# Nanobody edits against a DUF4333 domain-containing protein

Target, a DUF4333 domain-containing protein from a Thermoleophilaceae bacterium: MTDHKKLRASGMAAALALALGLAACGGEKTDVSKPVEELNTSLKATGVTLDCPKEVDGGAGTDFECTFKGPGGDQKTTLTIKKQGDDLTVDGKDQKQFQTALEKSLGE

Starting nanobody, numbered sequentially along the chain: EVQLVESGGGLVQTGDSLRLSCAASGSISSNDSMAWFRQAPGKQRELVARVVFGNIPLYADFAKVRFTISRDTAKQTVYLQMSSLRPEDTAVYYCAVFTRDGDYWGQGTQVTVSS

Backbone model:
């Protein structure tokens, strides 16, 4: 009954692995905190901040949602992960939508 | 460290145009924000225009119609085209760069608009 050993380990490991497996099976994760911090440097003293997740599930080409927070109210925008050689950046997926969201968050 | 040199100020008449330039020496990122501020005598320094995210202009309300900010990233230079100048635009105009490592300011260039 060698398969009982596998089932026992799978039973306990499957319960913990399902909890950890959702986190571990998330695939590639990208820490976008540094490129987002660079965007927020660009916003210093404007009254607007860009609020994004610290990590994104996915690599280059992955879209993720951020929020401009400012005196005009919260405005959602979508960014995309870009890699150019070793450089990690994030850009607005649609430049016009990104600029419009920024302008609305300023109250303009 | 970053040093900023403004130029293009001077004495002009109401209705004239002026173009201000500010060149940064030292290394700045294209995502670092460059801006023009102004300070009239007896008033607090105020934003005129700012470029964020490399090329997105933001304007103070008073500047939206008459002023245009632009940036030459290769030259690390920001420009302020001022049109239809009025006596109330008389001020010292300051260039600024906002970076992760600090905020840098030029010495200012005087703009005087006479009647």

Every structure and binding outcome described here is a computational prediction, not a measurement.

## Mutant 1: F53W + L58Y

This pair is predicted to be harmful relative to the starting design, our first baseline. In the nanobody's CDR2, Phe53 packs against target Leu39, Ser42, Leu43, Phe68, Phe98 and Leu102, while Leu58 meets target Leu102 and Leu106. The mutant cannot be placed reliably. Larger rings may crowd this hydrophobic surface, though either edit could be responsible.

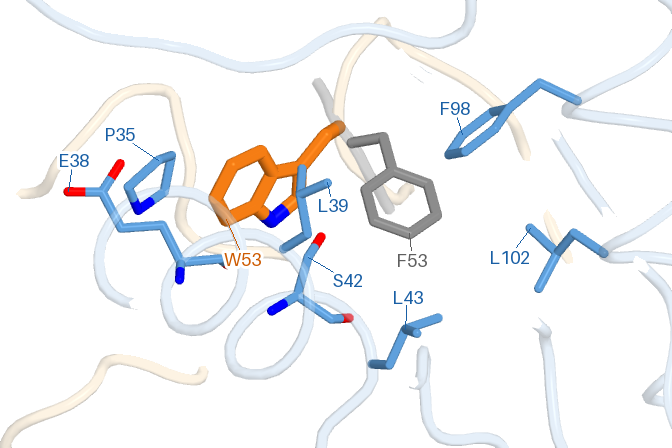
F53W overlaid on the baseline pose near target Leu39, Leu43, Phe98 and Leu102, with the old side chain gray, the new one orange and target residues blue. Each close-up shows one of several predicted models, with close polar atoms joined by dashes; the text follows the consensus of the predictions, so the two can differ.

## Mutant 2: R100N + D103Q

Predicted affinity decreases. In the baseline's CDR3, Arg100 forms a salt bridge with target Glu37, and Asp103 forms another with target Lys44. Neutral amides can make neither, which may explain why the model finds no dependable binding mode.

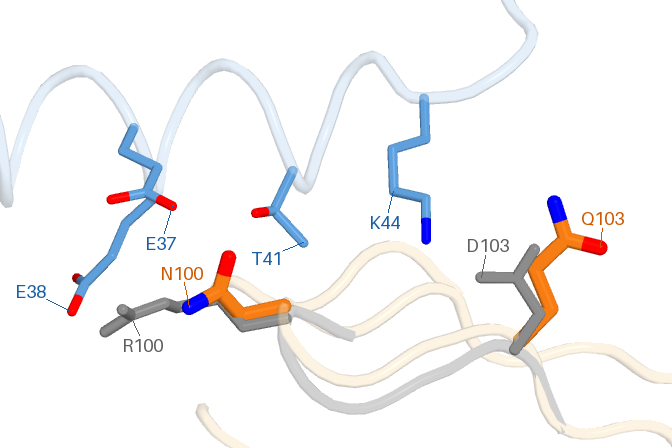
R100N + D103Q overlaid on the baseline pose near target Glu37 and Lys44.

## Mutant 3: F98L

The mutant is inferior by the score. The nanobody's Phe98, in CDR3, rests against target Lys44, and with leucine the complex becomes uncertain. A flat ring probably supports the lysine's long side chain better than a smaller, branched group does.

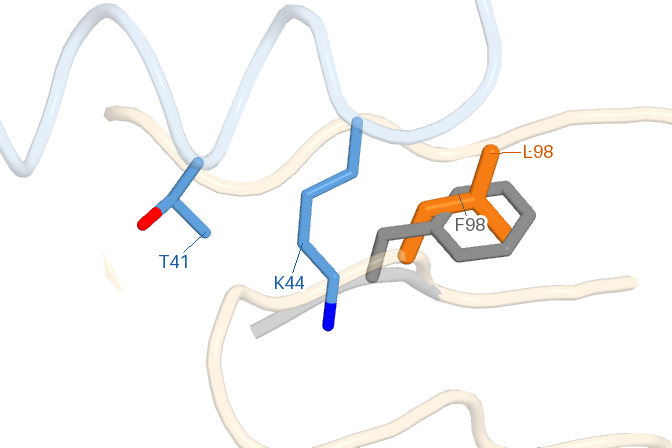
F98L overlaid on the baseline pose near target Thr41 and Lys44.

## Mutant 4: F98L + D103N

Together these edits are predicted to be harmful, so the starting design remains the baseline. Both the ring and the negative charge beside target Lys44 are removed, and no convincing pose emerges. Because F98L is unfavorable alone, we cannot tell what D103N adds.

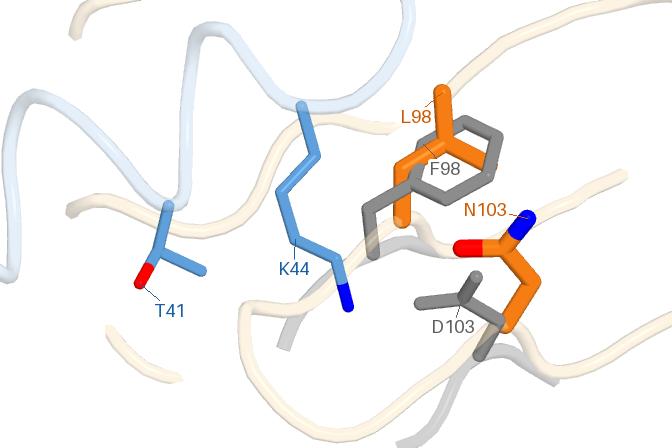
F98L + D103N overlaid on the baseline pose near target Thr41 and Lys44.

## Mutant 5: N31L + G102D

Predicted affinity increases, and this mutant becomes the baseline. In CDR1, Leu31 keeps the backbone hydrogen bond that Asn31 makes to target Ser42 and adds packing against helical Glu38 and Leu39. In CDR3, Gly102 has no consistent contact, while Asp102 grazes target Lys44. Extra packing or a nearby complementary charge could each account for the gain.

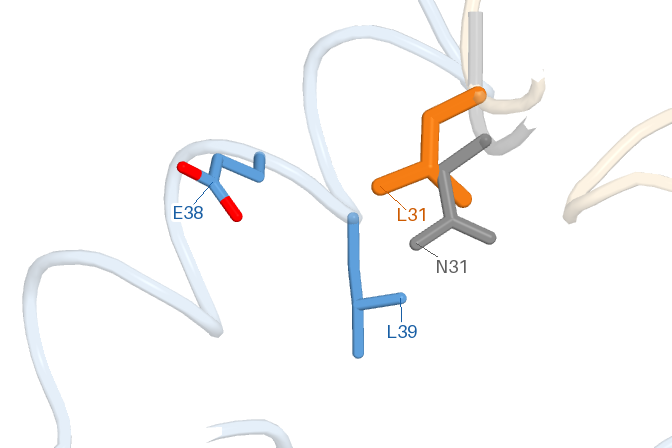
N31L beside target Glu38 and Leu39.

## Mutant 6: N55R

This edit is predicted to be helpful and is carried forward. Asn55, in CDR2, makes no lasting contact with the target. The longer, positive arginine forms a salt bridge with target Asp91, on a strand, and a hydrogen bond to helical Gln95, which probably explains the improvement. The nanobody's Leu31 also gains a hydrogen bond between its backbone and that of target Ser42.

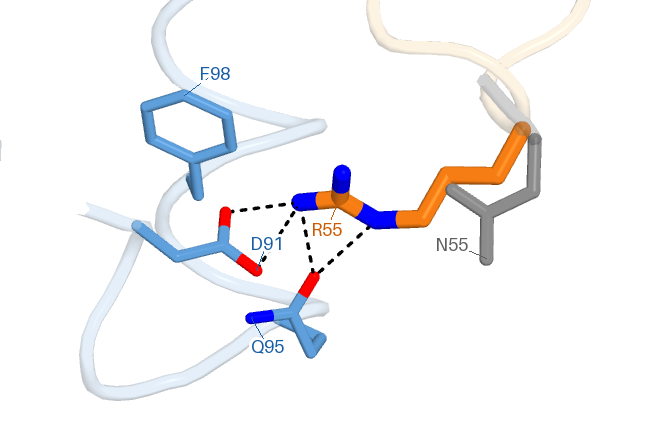
N55R beside target Asp91, Gln95 and Phe98.

## Mutant 7: D32N + D102N

The pair is superior by the score and joins the baseline. Before and after, nanobody residue 32 only brushes target Thr41, and residue 102 only brushes target Lys44. Elsewhere, the nanobody's Phe98 regains its packing against Lys44. Removing two negative charges may help indirectly, but the edited residues' own contacts do not explain the result.

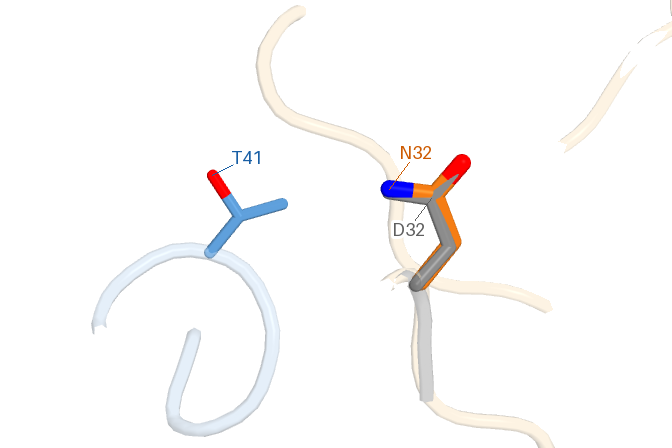
D32N beside target Thr41.

## Mutant 8: L31N

This reversion is predicted to be harmless, with essentially no change, and the baseline keeps leucine. Asn31 loses the contact with target Leu39 but still packs against Glu38 and retains both backbone hydrogen bonds to Ser42. The Leu39 contact therefore seems dispensable here, a reason not to credit leucine alone for the gain in mutant 5.

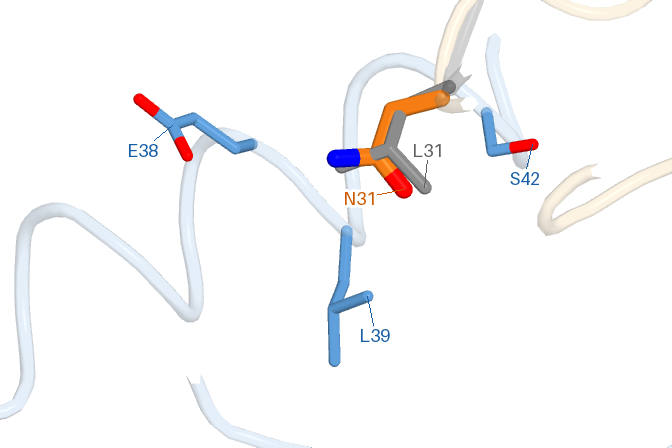
L31N beside target Glu38, Leu39 and Ser42.

## Mutant 9: D103S

Predicted affinity decreases sharply. Serine is short and uncharged, so it cannot replace the salt bridge from Asp103 to target Lys44, and the pose becomes unreliable. Unlike mutants 2 and 4, this one isolates position 103, and it suggests that the charge pair is an anchor.

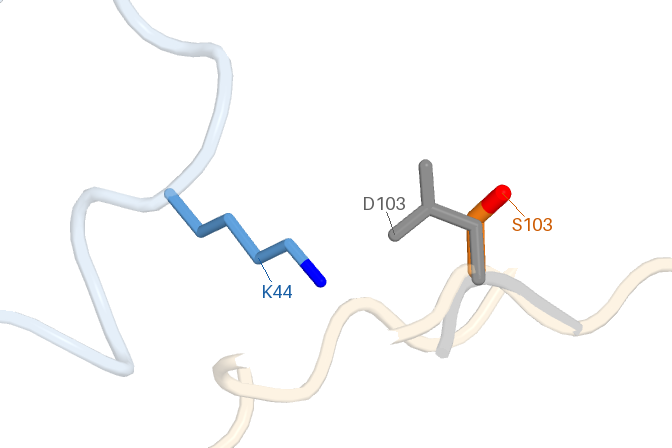
D103S overlaid on the baseline pose near target Lys44.

## Mutant 10: R55D

The mutant is far inferior by the score. Aspartate gives up the salt bridge to target Asp91 and the hydrogen bond to Gln95, which it now hardly reaches. The neighboring Ile56 also loses its packing against target Leu102. A negative charge near Asp91 may add repulsion to these losses.

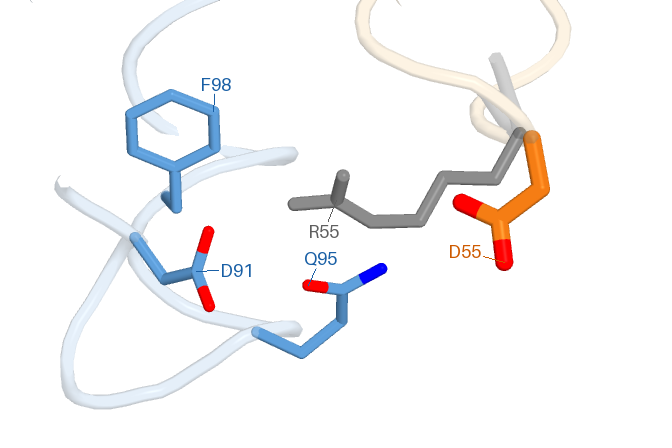
R55D beside target Asp91, Gln95 and Phe98.

## Mutant 11: I56V

This edit is predicted to be very harmful. Ile56, in CDR2, packs against target Phe98, Gln99 and Leu102. Valine keeps only Gln99, and the nanobody shifts on the target. Although the two side chains differ by a single carbon, that extra reach appears necessary to meet the hydrophobic face of the helix.

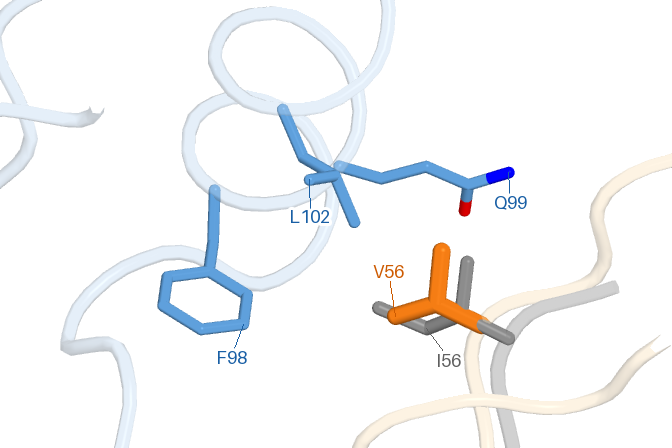
I56V beside target Phe98, Gln99 and Leu102.

## Mutant 12: D103W

Predicted affinity decreases greatly. Tryptophan replaces the salt bridge to target Lys44 with a bulky neutral ring, and the model cannot settle on a complex. Since small serine fares badly too, the missing negative charge is a likelier shared cause than size.

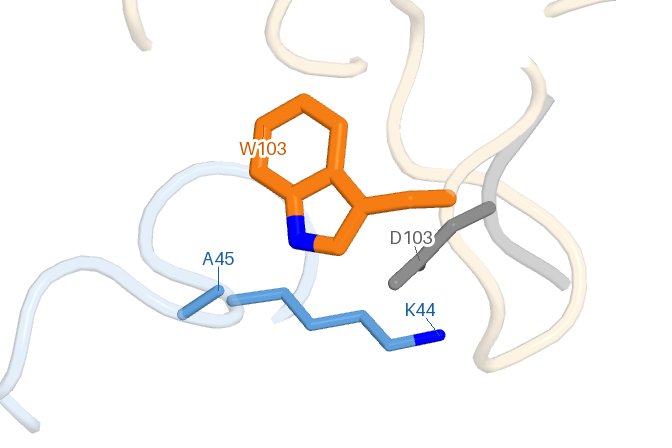
D103W overlaid on the baseline pose near target Lys44 and Ala45.

## Mutant 13: L31V + S33G

By the score, this pair is much inferior to the baseline. Leu31 and Ser33 both hold CDR1 against target Ser42, through backbone hydrogen bonds and packing respectively. No trustworthy pose remains after the edits. Valine branches close to the backbone and glycine adds flexibility, so either might disturb the loop.

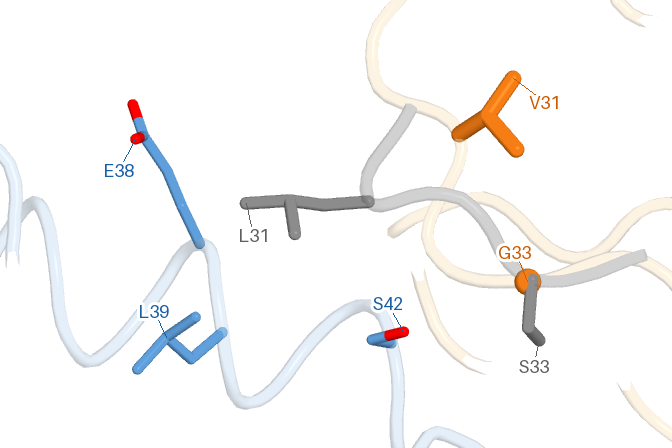
L31V + S33G overlaid on the baseline pose near target Glu38, Leu39 and Ser42.

## Mutant 14: R55M + L58M

The two edits are predicted to be strongly harmful. Methionine lacks the charge and hydrogen-bond donors that Arg55 offers target Asp91 and Gln95. The second methionine replaces Leu58, which now packs against target Leu106 alone. The mutant's placement is uncertain. Losing arginine is a plausible cause, given mutant 10, but L58M may contribute.

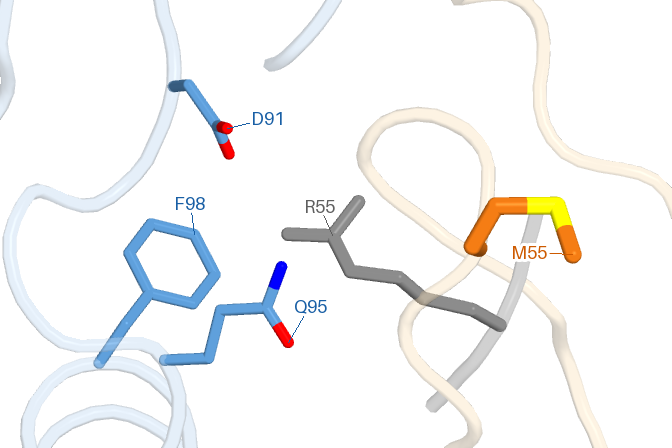
R55M beside target Asp91, Gln95 and Phe98.

## Mutant 15: L31G + R100V

Predicted affinity decreases steeply. Gly31 keeps one hydrogen bond to target Ser42 but loses the backbone-to-backbone bond and the packing against Glu38 and Leu39. Arg100 by now only skims target Glu37, Thr41 and Lys44, whereas Val100 packs against Thr41. The CDR1 losses offer a possible explanation, though neither edit is tested alone.

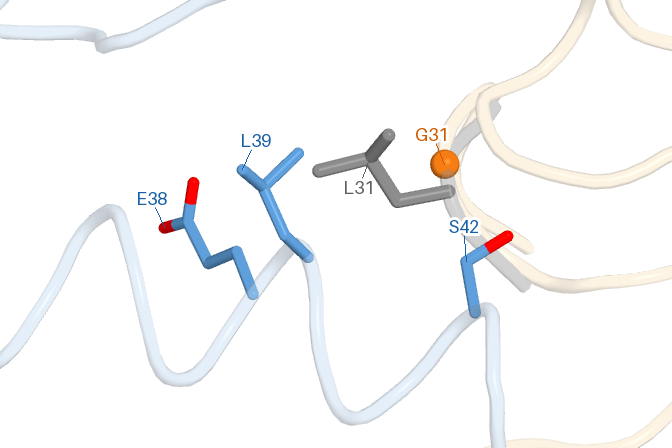
L31G beside target Glu38, Leu39 and Ser42.

## Mutant 16: F53L

The mutant is inferior by the score, and the baseline stands. Leu53 retains target Leu39, Leu43 and Phe98 and the backbone hydrogen bond to Ser42, but no longer packs against Ser42, Phe68 or Leu102. On the nanobody, Val52 gains contact with target Leu43, while Phe98 loses contact with target Lys44. Leucine seems too small to fill the space the ring occupies.

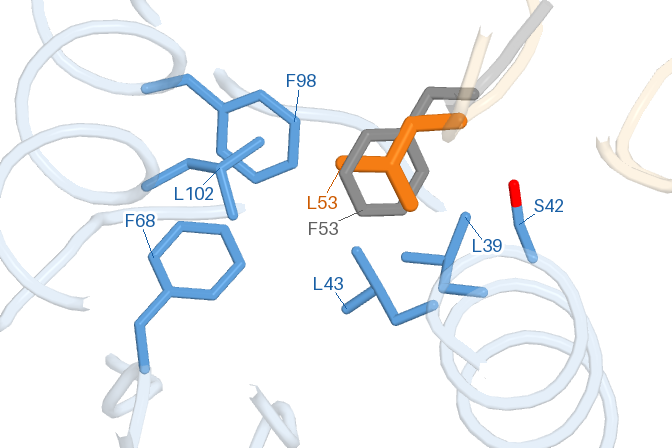
F53L among target Leu39, Ser42, Leu43, Phe68, Phe98 and Leu102.

## The final design

The best design is mutant 7, which carries N31L + D32N + N55R + G102N relative to the start. It is far superior to the starting design by the score, and its interface is modelled with confidence.

Final sequence: EVQLVESGGGLVQTGDSLRLSCAASGSISSLNSMAWFRQAPGKQRELVARVVFGRIPLYADFAKVRFTISRDTAKQTVYLQMSSLRPEDTAVYYCAVFTRDNDYWGQGTQVTVSS

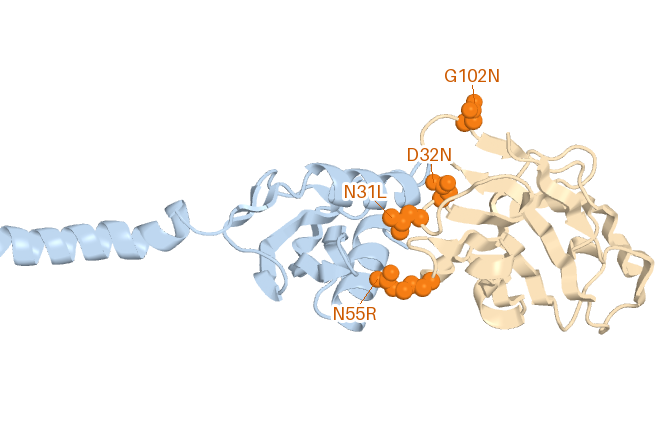
The whole final complex, with the target pale blue, the nanobody pale orange and the side chains that differ from the start as orange spheres.

## What this target wants from a binder

The predictions favor close hydrophobic packing from CDR2. Phenylalanine at nanobody position 53 fits among target Leu39, Leu43, Phe68, Phe98 and Leu102, and isoleucine at 56 extends that coverage. Beside them, position 55 does best with arginine, long and positive enough to engage target Asp91 and Gln95.

Target Lys44 is the other focus. The predictions favor aspartate at nanobody position 103 for its charge and phenylalanine at 98 for its ring, with Arg50 and Thr99 supplying hydrogen bonds. In CDR1, leucine and asparagine serve about equally at 31, both preserving the backbone bonds to target Ser42. Asparagines at 32 and 102 are favored over aspartates, though they are only compared as a pair.

The edits to avoid, on these predictions, are those that shrink nanobody residues 53, 56 or 98, put a negative charge at 55, or remove the one at 103. Larger rings at 53 and 58 and trimmed side chains in CDR1 also call for caution, although that evidence comes only from combined edits.